# Tuning a minibinder against 4a-hydroxytetrahydrobiopterin dehydratase

The target is 4a-hydroxytetrahydrobiopterin dehydratase from Gammaproteobacteria.

Target sequence: MDLRTLHCRHRGSDERLDADEARELLAYLDPRWSLTDDAPAITAQITLANFSELMLFLQALAWISHTEDHHPEVCYTYRDCTITYSTHSAGGLTRNDFICAVRVDDLLRQYRETRPSDPA

Starting minibinder: GGFDEAFKEFLENASEEELEEFEEDLKREYKIMYRILREMGYSKKEARETVKLMKEYFKKNYPNYKFKFLKN

A model of the two together, with the target as the first chain:
């Protein structure tokens, strides 16, 4: 399955994933993503190079969230952030959560591939 | 919120070198967003318009800071 070809849409409890389905979709994501213990959600810890890069990452995340109309919970400090996806209208995880998570993975990959990180 | 306040503090206290680096990062950010939107299936026109809205939002919320590539 290629999550990158899918789009978010409204999903109710009839589209909530069971544990096996969620683990299968988790395998398509970067290892930074894990299932939470206390609620049906996926979460990732992300560290950026500095505060300005965190700010730019969060701005891009906001626009991806807007275009998919599916929004994470975000907690951040200085250059670290925690992103958590769940589908409240479904009472758990849906494909929406994994579709958006793969967009985050793509964004972070693009930063790595296009960033001139070496001093001259 | 705290996010906007922290970013305003950065812009107020950053050196000229830090602002130049941020401007280059911001230019790269918009190119990356264009790529992501195209991969999501948006047309060239739709992706350009979305990036334009991102730039307009930035200028509206941080009007005291004029970056070279955002000037007219």
């Amino acid at each position: 399955m290629d999550l990158r070809t899918l789009h978010c849409r409204h999903r109710g409890s009839d589209e909530r994933l069971d544990a096996d389905e969620a683990r299968e979709l988790l395998a398509y994501l970067d290892p930074r993503w894990s299932l939470t213990d206390d609620a049906p959600a996926i979460t990732a810890q992300i560290t950026l190079a500095n505060f300005s890069e965190l700010m730019l990452f969060l701005q891009a995340l906001a626009w991806i969230s807007h275009t998919e109309d599916h929004h994470p919970e975000v907690c951040y400090t200085y250059r670290d952030c925690t992103i958590t996806y769940s589908t409240h209208s479904a009472g758990g995880l849906t494909r929406n959560d994994f579709i958006c998570a793969v967009r985050v993975d793509d964004l972070l990959r693009q930063y790595r591939e296009t960033r001139p990180s070496d001093p001259a | 919120g705290g996010f906007d306040e922290a970013f305003k503090e950065f812009l107020e206290n950053a050196s000229e070198e830090e602002l130049e680096e941020f401007e280059e990062d911001l230019k790269r950010e918009y190119k990356i967003m264009y790529r992501i939107l195209r991969e999501m299936g948006y047309s060239k026109k739709e992706a350009r318009e979305t990036v334009k809205l991102m730039k307009e939002y930035f200028k509206k919320n941080y009007p005291n800071y004029k970056f070279k590539f955002l000037k007219n």

All structures and binding changes described here are computed predictions, not measurements.

## 1. What does E29->F do in the binder's second helix?

E29->F is predicted to strengthen binding. The original glutamate lies against target L56 and hydrogen-bonds to target Y111. Phenylalanine gives up that bond but covers more of the target helix, touching L56, Q59 and A60. This largely nonpolar patch probably suits an aromatic ring better than a carboxylate, which is costly to take out of water. Nearby, binder D25 gains a hydrogen bond to target S52, though helix 1 loses some contact. The mutant becomes the parent for further substitutions.

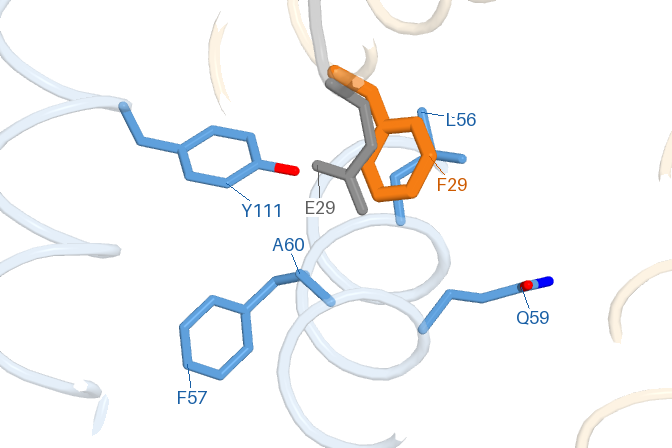
E29->F, with the old side chain in gray, the new one in orange, and target L56, Q59, A60 and Y111 in blue. The close-ups each come from a single predicted structure, whose polar contacts are dashed; the text follows the consensus of the predictions, so the two can differ.

## 2. How does R28->M + E39->D fare?

R28->M + E39->D ranks far lower and is discarded. Both positions are in helix 2. In the parent, R28 rests against target T114 and P116, while E39 forms a salt bridge with target R109 and a hydrogen bond with Q110, despite the like charge of nearby D106. Methionine removes a positive charge, and aspartate shortens the acid's reach. Either could matter, but the mutant cannot be placed reliably on the target, so its contacts are unknown.

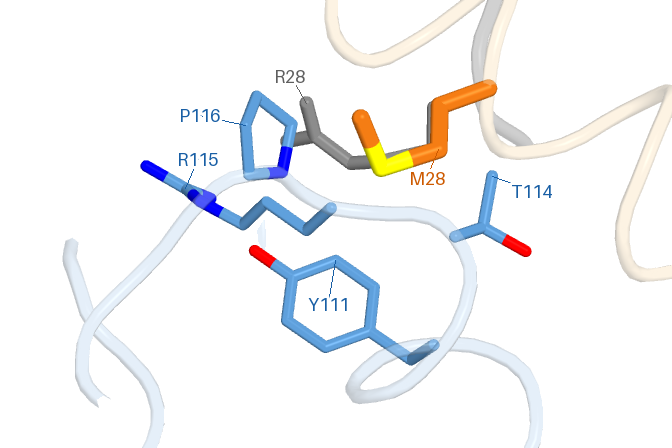
R28->M beside target Y111, T114, R115 and P116.

## 3. What happens with I32->Y?

I32->Y is expected to reduce affinity sharply. The parent's isoleucine, midway along helix 2, nestles against target Q110, Y111 and T114. The mutant has no trustworthy bound structure, but a reasonable inference is that tyrosine's long, rigid ring does not fit where a compact branched side chain does. Isoleucine stays.

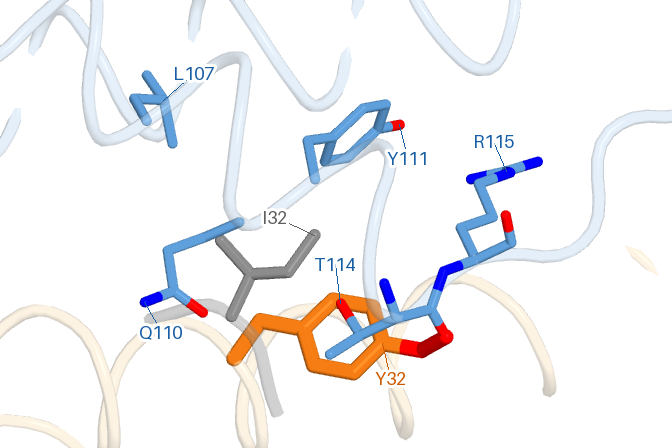
I32->Y among target L107, Q110, Y111 and T114.

## 4. Where does E20->K + Y57->Q rank?

E20->K + Y57->Q ranks higher, and both substitutions are carried forward. Neither position 20 in helix 2 nor position 57 in helix 3 holds a consistent target contact, in parent or mutant. Elsewhere, binder R28 trades its contact with target P116 for a hydrogen bond to the T114 backbone, and binder L37 meets target W63. The effect may be indirect; the contacts do not reveal which substitution is responsible.

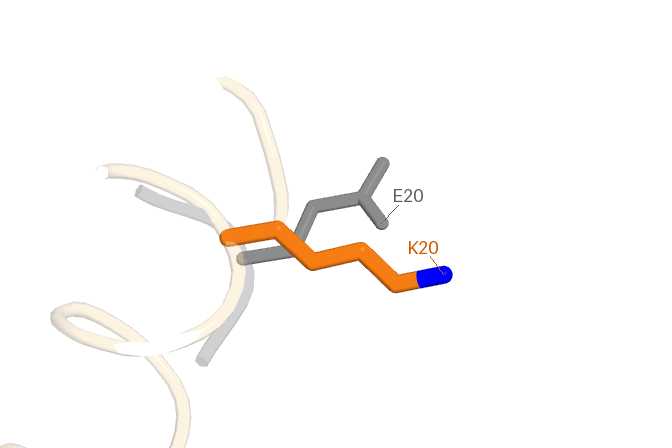
E20->K, with no target residue near enough to be drawn.

## 5. Does K31->R change the prediction?

K31->R leaves predicted binding about the same. The helix 2 lysine only grazes target T114, D118 and P119, and arginine finds no lasting partner. Exchanging one long, positive side chain for another at the rim seems to matter little, and the parent is retained.

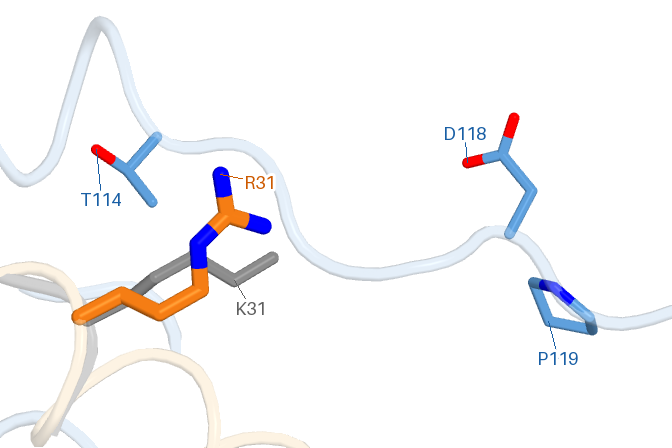
K31->R near target T114, D118 and P119.

## 6. What comes of R28->H + F29->H?

R28->H + F29->H is predicted to weaken binding greatly and is dropped. In the parent's helix 2, R28 makes a salt bridge with target E53 and hydrogen-bonds to the backbone of target Y111 and T114. Histidine, shorter and mostly neutral, keeps none of this. Binder H29 still touches target L56 and A60 and adds a hydrogen bond to Y111, but loses Q59. Both the missing arginine links and the more polar ring at 29 could contribute.

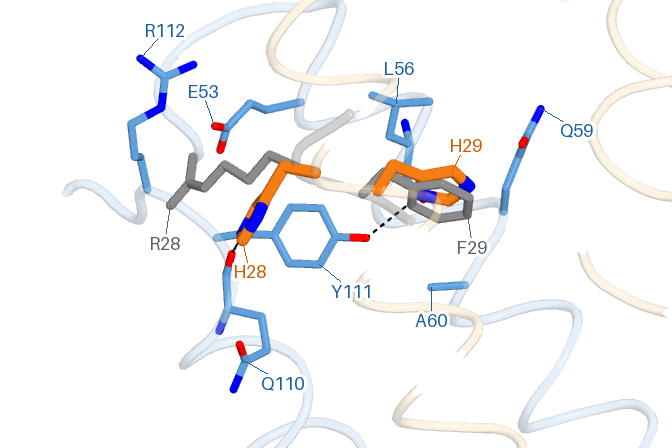
R28->H + F29->H with target E53, L56, Q59, A60 and Y111.

## 7. How does E21->N + M33->D compare with the parent?

E21->N + M33->D ranks lower, so the parent stands. Of these helix 2 residues, E21 merely brushes target N50 and S52, and asparagine makes no regular contact. M33 lies against target A60 and W63, whereas aspartate abandons that packing for a hydrogen bond to target Y111. Putting a charge beside this hydrophobic surface is the likelier cause, although the pair does not isolate it.

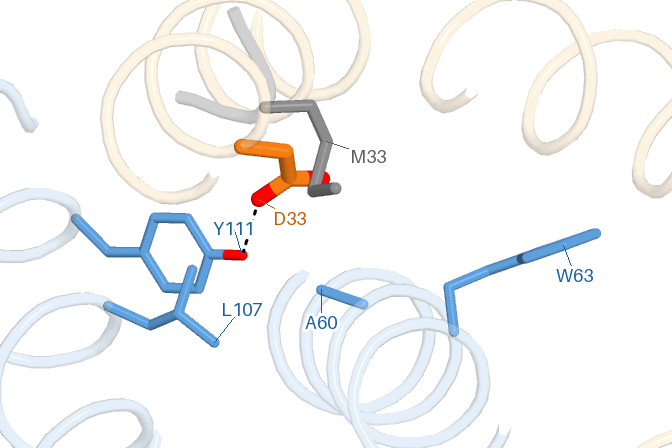
M33->D alongside target A60, W63, L107 and Y111.

## 8. What is the effect of R35->T + Y62->F?

Expected affinity is essentially unchanged with R35->T + Y62->F. In helix 2, threonine preserves the arginine's packing against target Q110 but not its hydrogen bond to target T114. The binder's loop residue Y62 has only a glancing contact with target Q59, which phenylalanine does not sustain. Neither lost interaction appears essential, and neither substitution is kept.

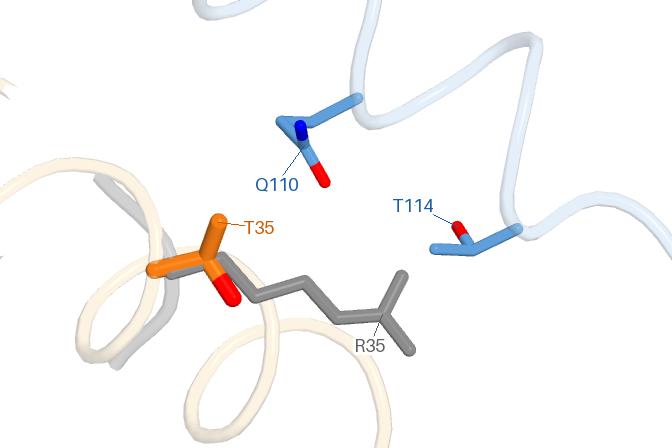
R35->T next to target Q110 and T114.

## 9. What does I32->H + Y42->M do?

I32->H + Y42->M ranks far below the parent and is set aside. Binder I32 fits against target Q110, Y111 and T114, while loop residue Y42 just skims target W63. The mutant's placement is too uncertain to read new contacts. Given the earlier tyrosine result, suspicion falls on the ring at 32, though the loop substitution may add to the loss.

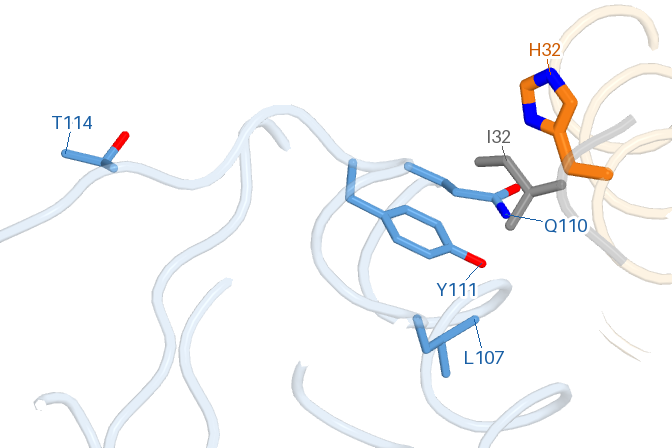
I32->H with target L107, Q110, Y111 and T114.

## 10. How does K31->D + I32->F turn out?

A large drop in affinity is expected for K31->D + I32->F, and the parent remains. No dependable binding mode emerges. Aspartate puts a negative charge where the binder's lysine approaches target D118, which could be repulsive. Phenylalanine brings a broad ring to the isoleucine's site against target Q110, Y111 and T114. This mutant alone cannot separate the two effects.

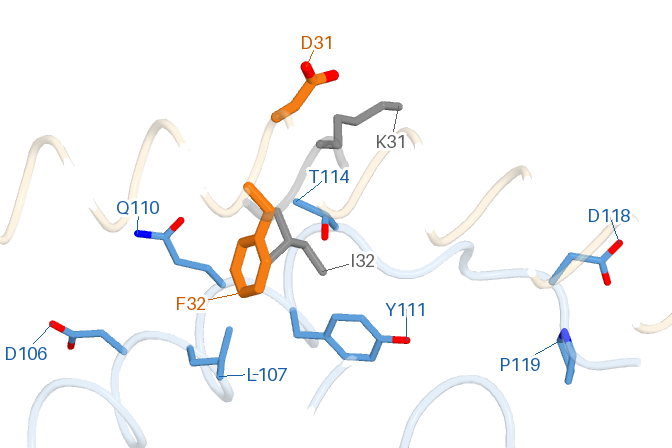
K31->D + I32->F near target Q110, Y111, T114, D118 and P119.

## 11. Where does K27->N land?

K27->N ranks about level with the parent and is not adopted. Neither lysine nor asparagine engages the target consistently from this helix 2 position, which probably explains why losing the charge matters little. Neighboring binder R28 picks up a contact with target P116, without evident benefit.

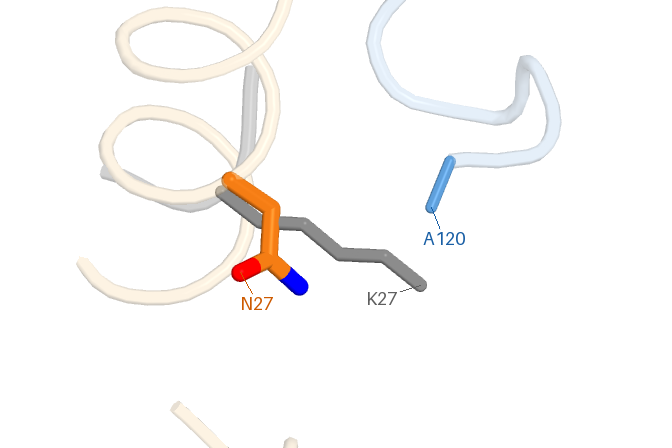
K27->N with target A120.

## 12. What about I32->F on its own?

I32->F alone is predicted to weaken binding severely, so the earlier loss does not require K31->D. Again, no reliable complex emerges to show what becomes of the packing against target Q110, Y111 and T114. Because phenylalanine is hydrophobic and lacks tyrosine's hydroxyl, shape looks a better explanation than polarity. The parent keeps I32.

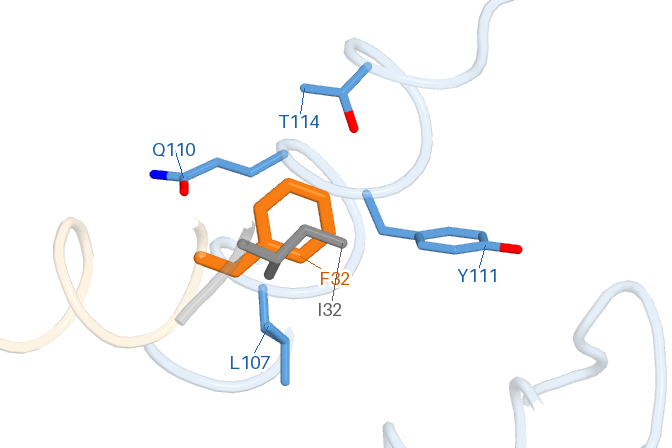
I32->F among target L107, Q110, Y111 and T114.

## 13. How does the design respond to R35->V + M54->N?

With R35->V + M54->N it ranks far lower, and the pair is rejected. Valine in helix 2 keeps contact with target Q110 and loses the hydrogen bond to T114, as the similarly sized threonine does without apparent cost. That points toward helix 3, where binder M54 leans on target W63 and asparagine hardly reaches it. A short amide is probably a poor cover for tryptophan's ring, but M54->N is not tested alone. Binder M33 also loses touch with target A60.

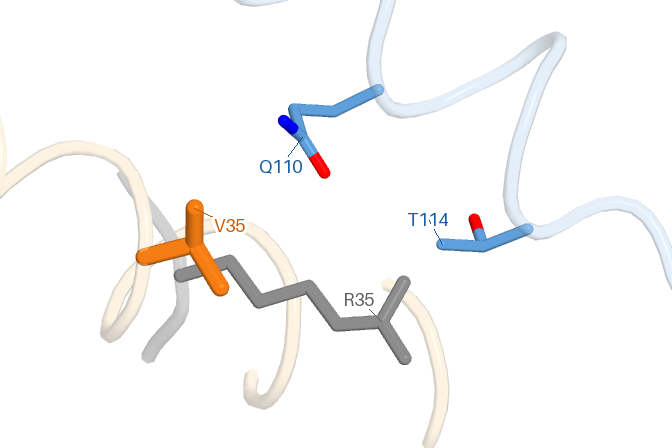
R35->V beside target Q110 and T114.

## 14. What does A6->D + F10->Y do in the first helix?

A6->D + F10->Y is expected to enhance affinity, and the mutant becomes the parent. Alanine scarcely reaches target Y76, whereas aspartate forms a hydrogen bond with it. At binder position 10, tyrosine keeps phenylalanine's contacts with target F51 and S52. Adding a polar link while preserving aromatic packing is a plausible source of the gain, though the credit belongs to the pair.

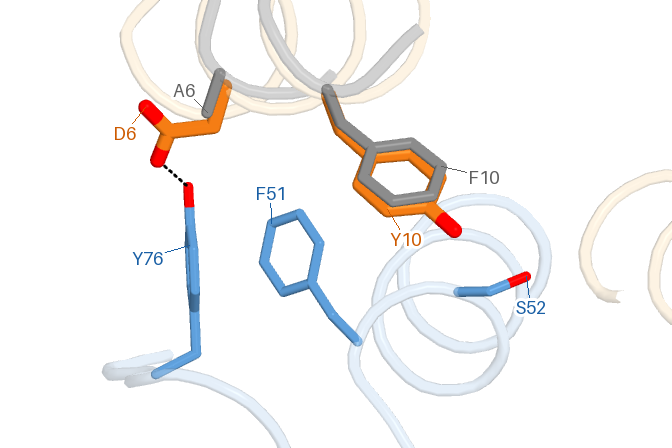
A6->D + F10->Y with target F51, S52 and Y76.

## 15. What follows from D6->L + F29->H?

D6->L + F29->H is predicted to weaken binding and is not kept. In helix 1, leucine replaces the hydrogen bond to target Y76 with packing against F51 and Y76. In helix 2, histidine retains target L56 and A60, loses Q59, and hydrogen-bonds to Y111 and the L56 backbone. Binder L26 also loses contact with target L56. Either substitution may be responsible, but the result fits a preference for nonpolar coverage at 29.

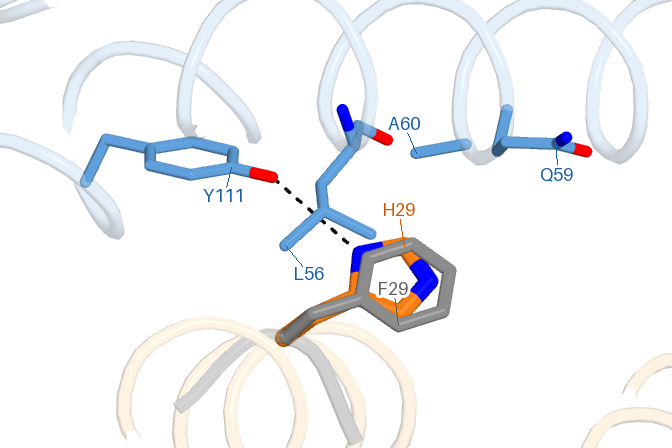
F29->H against target L56, Q59, A60 and Y111.

## 16. How does I32->V compare?

I32->V makes no clear difference to predicted affinity, so isoleucine remains. Valine touches the same target residues, Q110, Y111 and T114, while binder K31 and R35 settle against target T114. Like isoleucine, valine is nonpolar and branches next to the backbone. That shared compact shape probably explains why it is tolerated where rings are not.

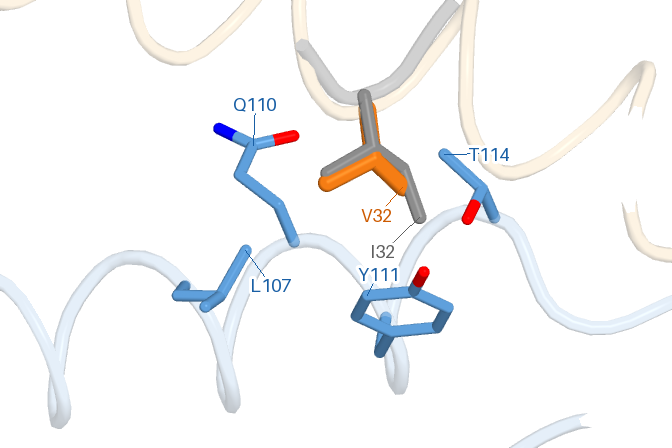
I32->V among target L107, Q110, Y111 and T114.

## 17. What happens with F22->A?

F22->A ranks higher and joins the parent. The helix 2 phenylalanine contacts target L56, while alanine only brushes target S52. Around it, however, binder F7 gains contact with target S52 while losing Q59, binder E21 meets target N50, and binder D25 meets target E53. Removing the ring may let the first two helices sit more comfortably on this region, so a side chain that touches the target is not necessarily helping.

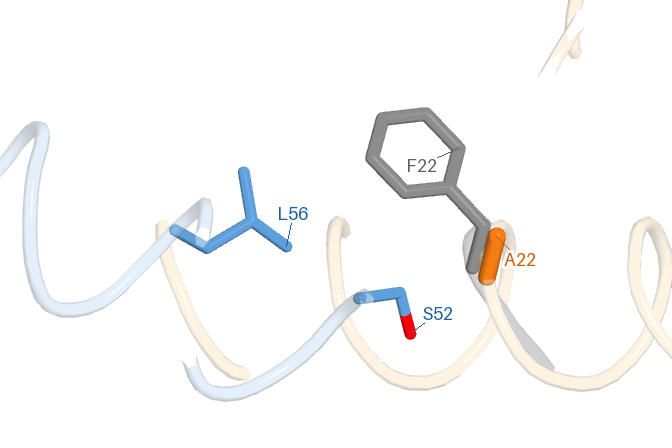
F22->A near target S52 and L56.

## 18. What is the effect of R28->Q?

R28->Q is expected to reduce affinity, and arginine stays. From helix 2, R28 forms a salt bridge with target E53, hydrogen-bonds to the Y111 backbone and lies along T114 and P116. Glutamine maintains none of these, and a new hydrogen bond from binder E21 to target N50 does not compensate. This single substitution suggests that polarity is not enough here without arginine's reach and charge.

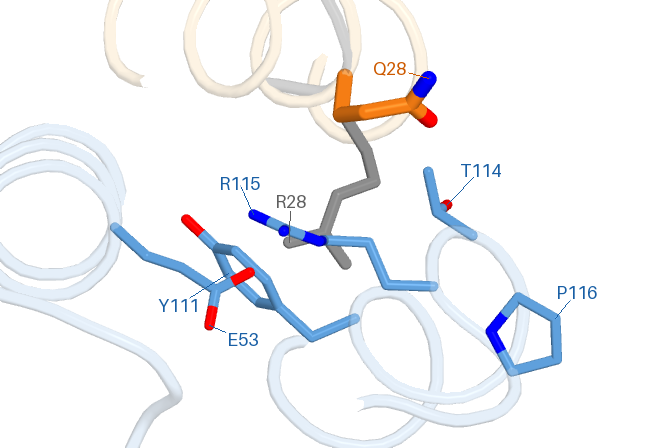
R28->Q with target E53, Y111, T114 and P116.

## What does this target want from a binder?

The best design is mutant 17, which carries A6->D + F10->Y + E20->K + F22->A + E29->F + Y57->Q. It ranks far higher than the start, and its interface is predicted with confidence.

Final sequence: GGFDEDFKEYLENASEEELKEAEEDLKRFYKIMYRILREMGYSKKEARETVKLMKEQFKKNYPNYKFKFLKN

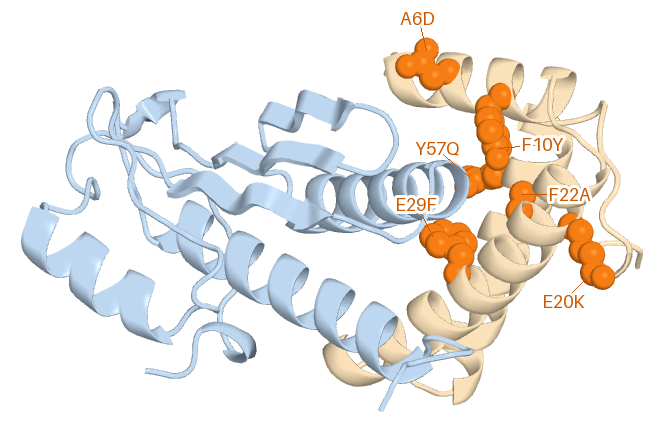
The final complex, with the target in pale blue, the binder in pale orange, and side chains that differ from the start as orange spheres.

The predictions favor an interface built on binder helix 2. Position 29 does best with phenylalanine over target L56, Q59 and A60. Position 32 calls for compact isoleucine or valine against target Q110, Y111 and T114. Position 28 prefers arginine, which spans target E53 and the Y111 backbone.

On either side, the models favor hydrophobic cover for target W63, including binder M33 and M54, and a helix 1 with D6 bonding to target Y76 and Y10 against target F51. These preferences rest on paired substitutions. Binder F3 and F7 also cover target M55, though neither is varied. Alanine is favored over phenylalanine at binder position 22, while 27, 31 and 35 each tolerate a polar replacement.

The predictions argue against rings at binder position 32, against shorter, uncharged residues at 28 and, less directly, against short polar residues at 33 and 54. They also discourage trading nonpolar packing for a hydrogen bond to target Y111: each design that makes this bond from position 29 or 33 ranks below its hydrophobic counterpart.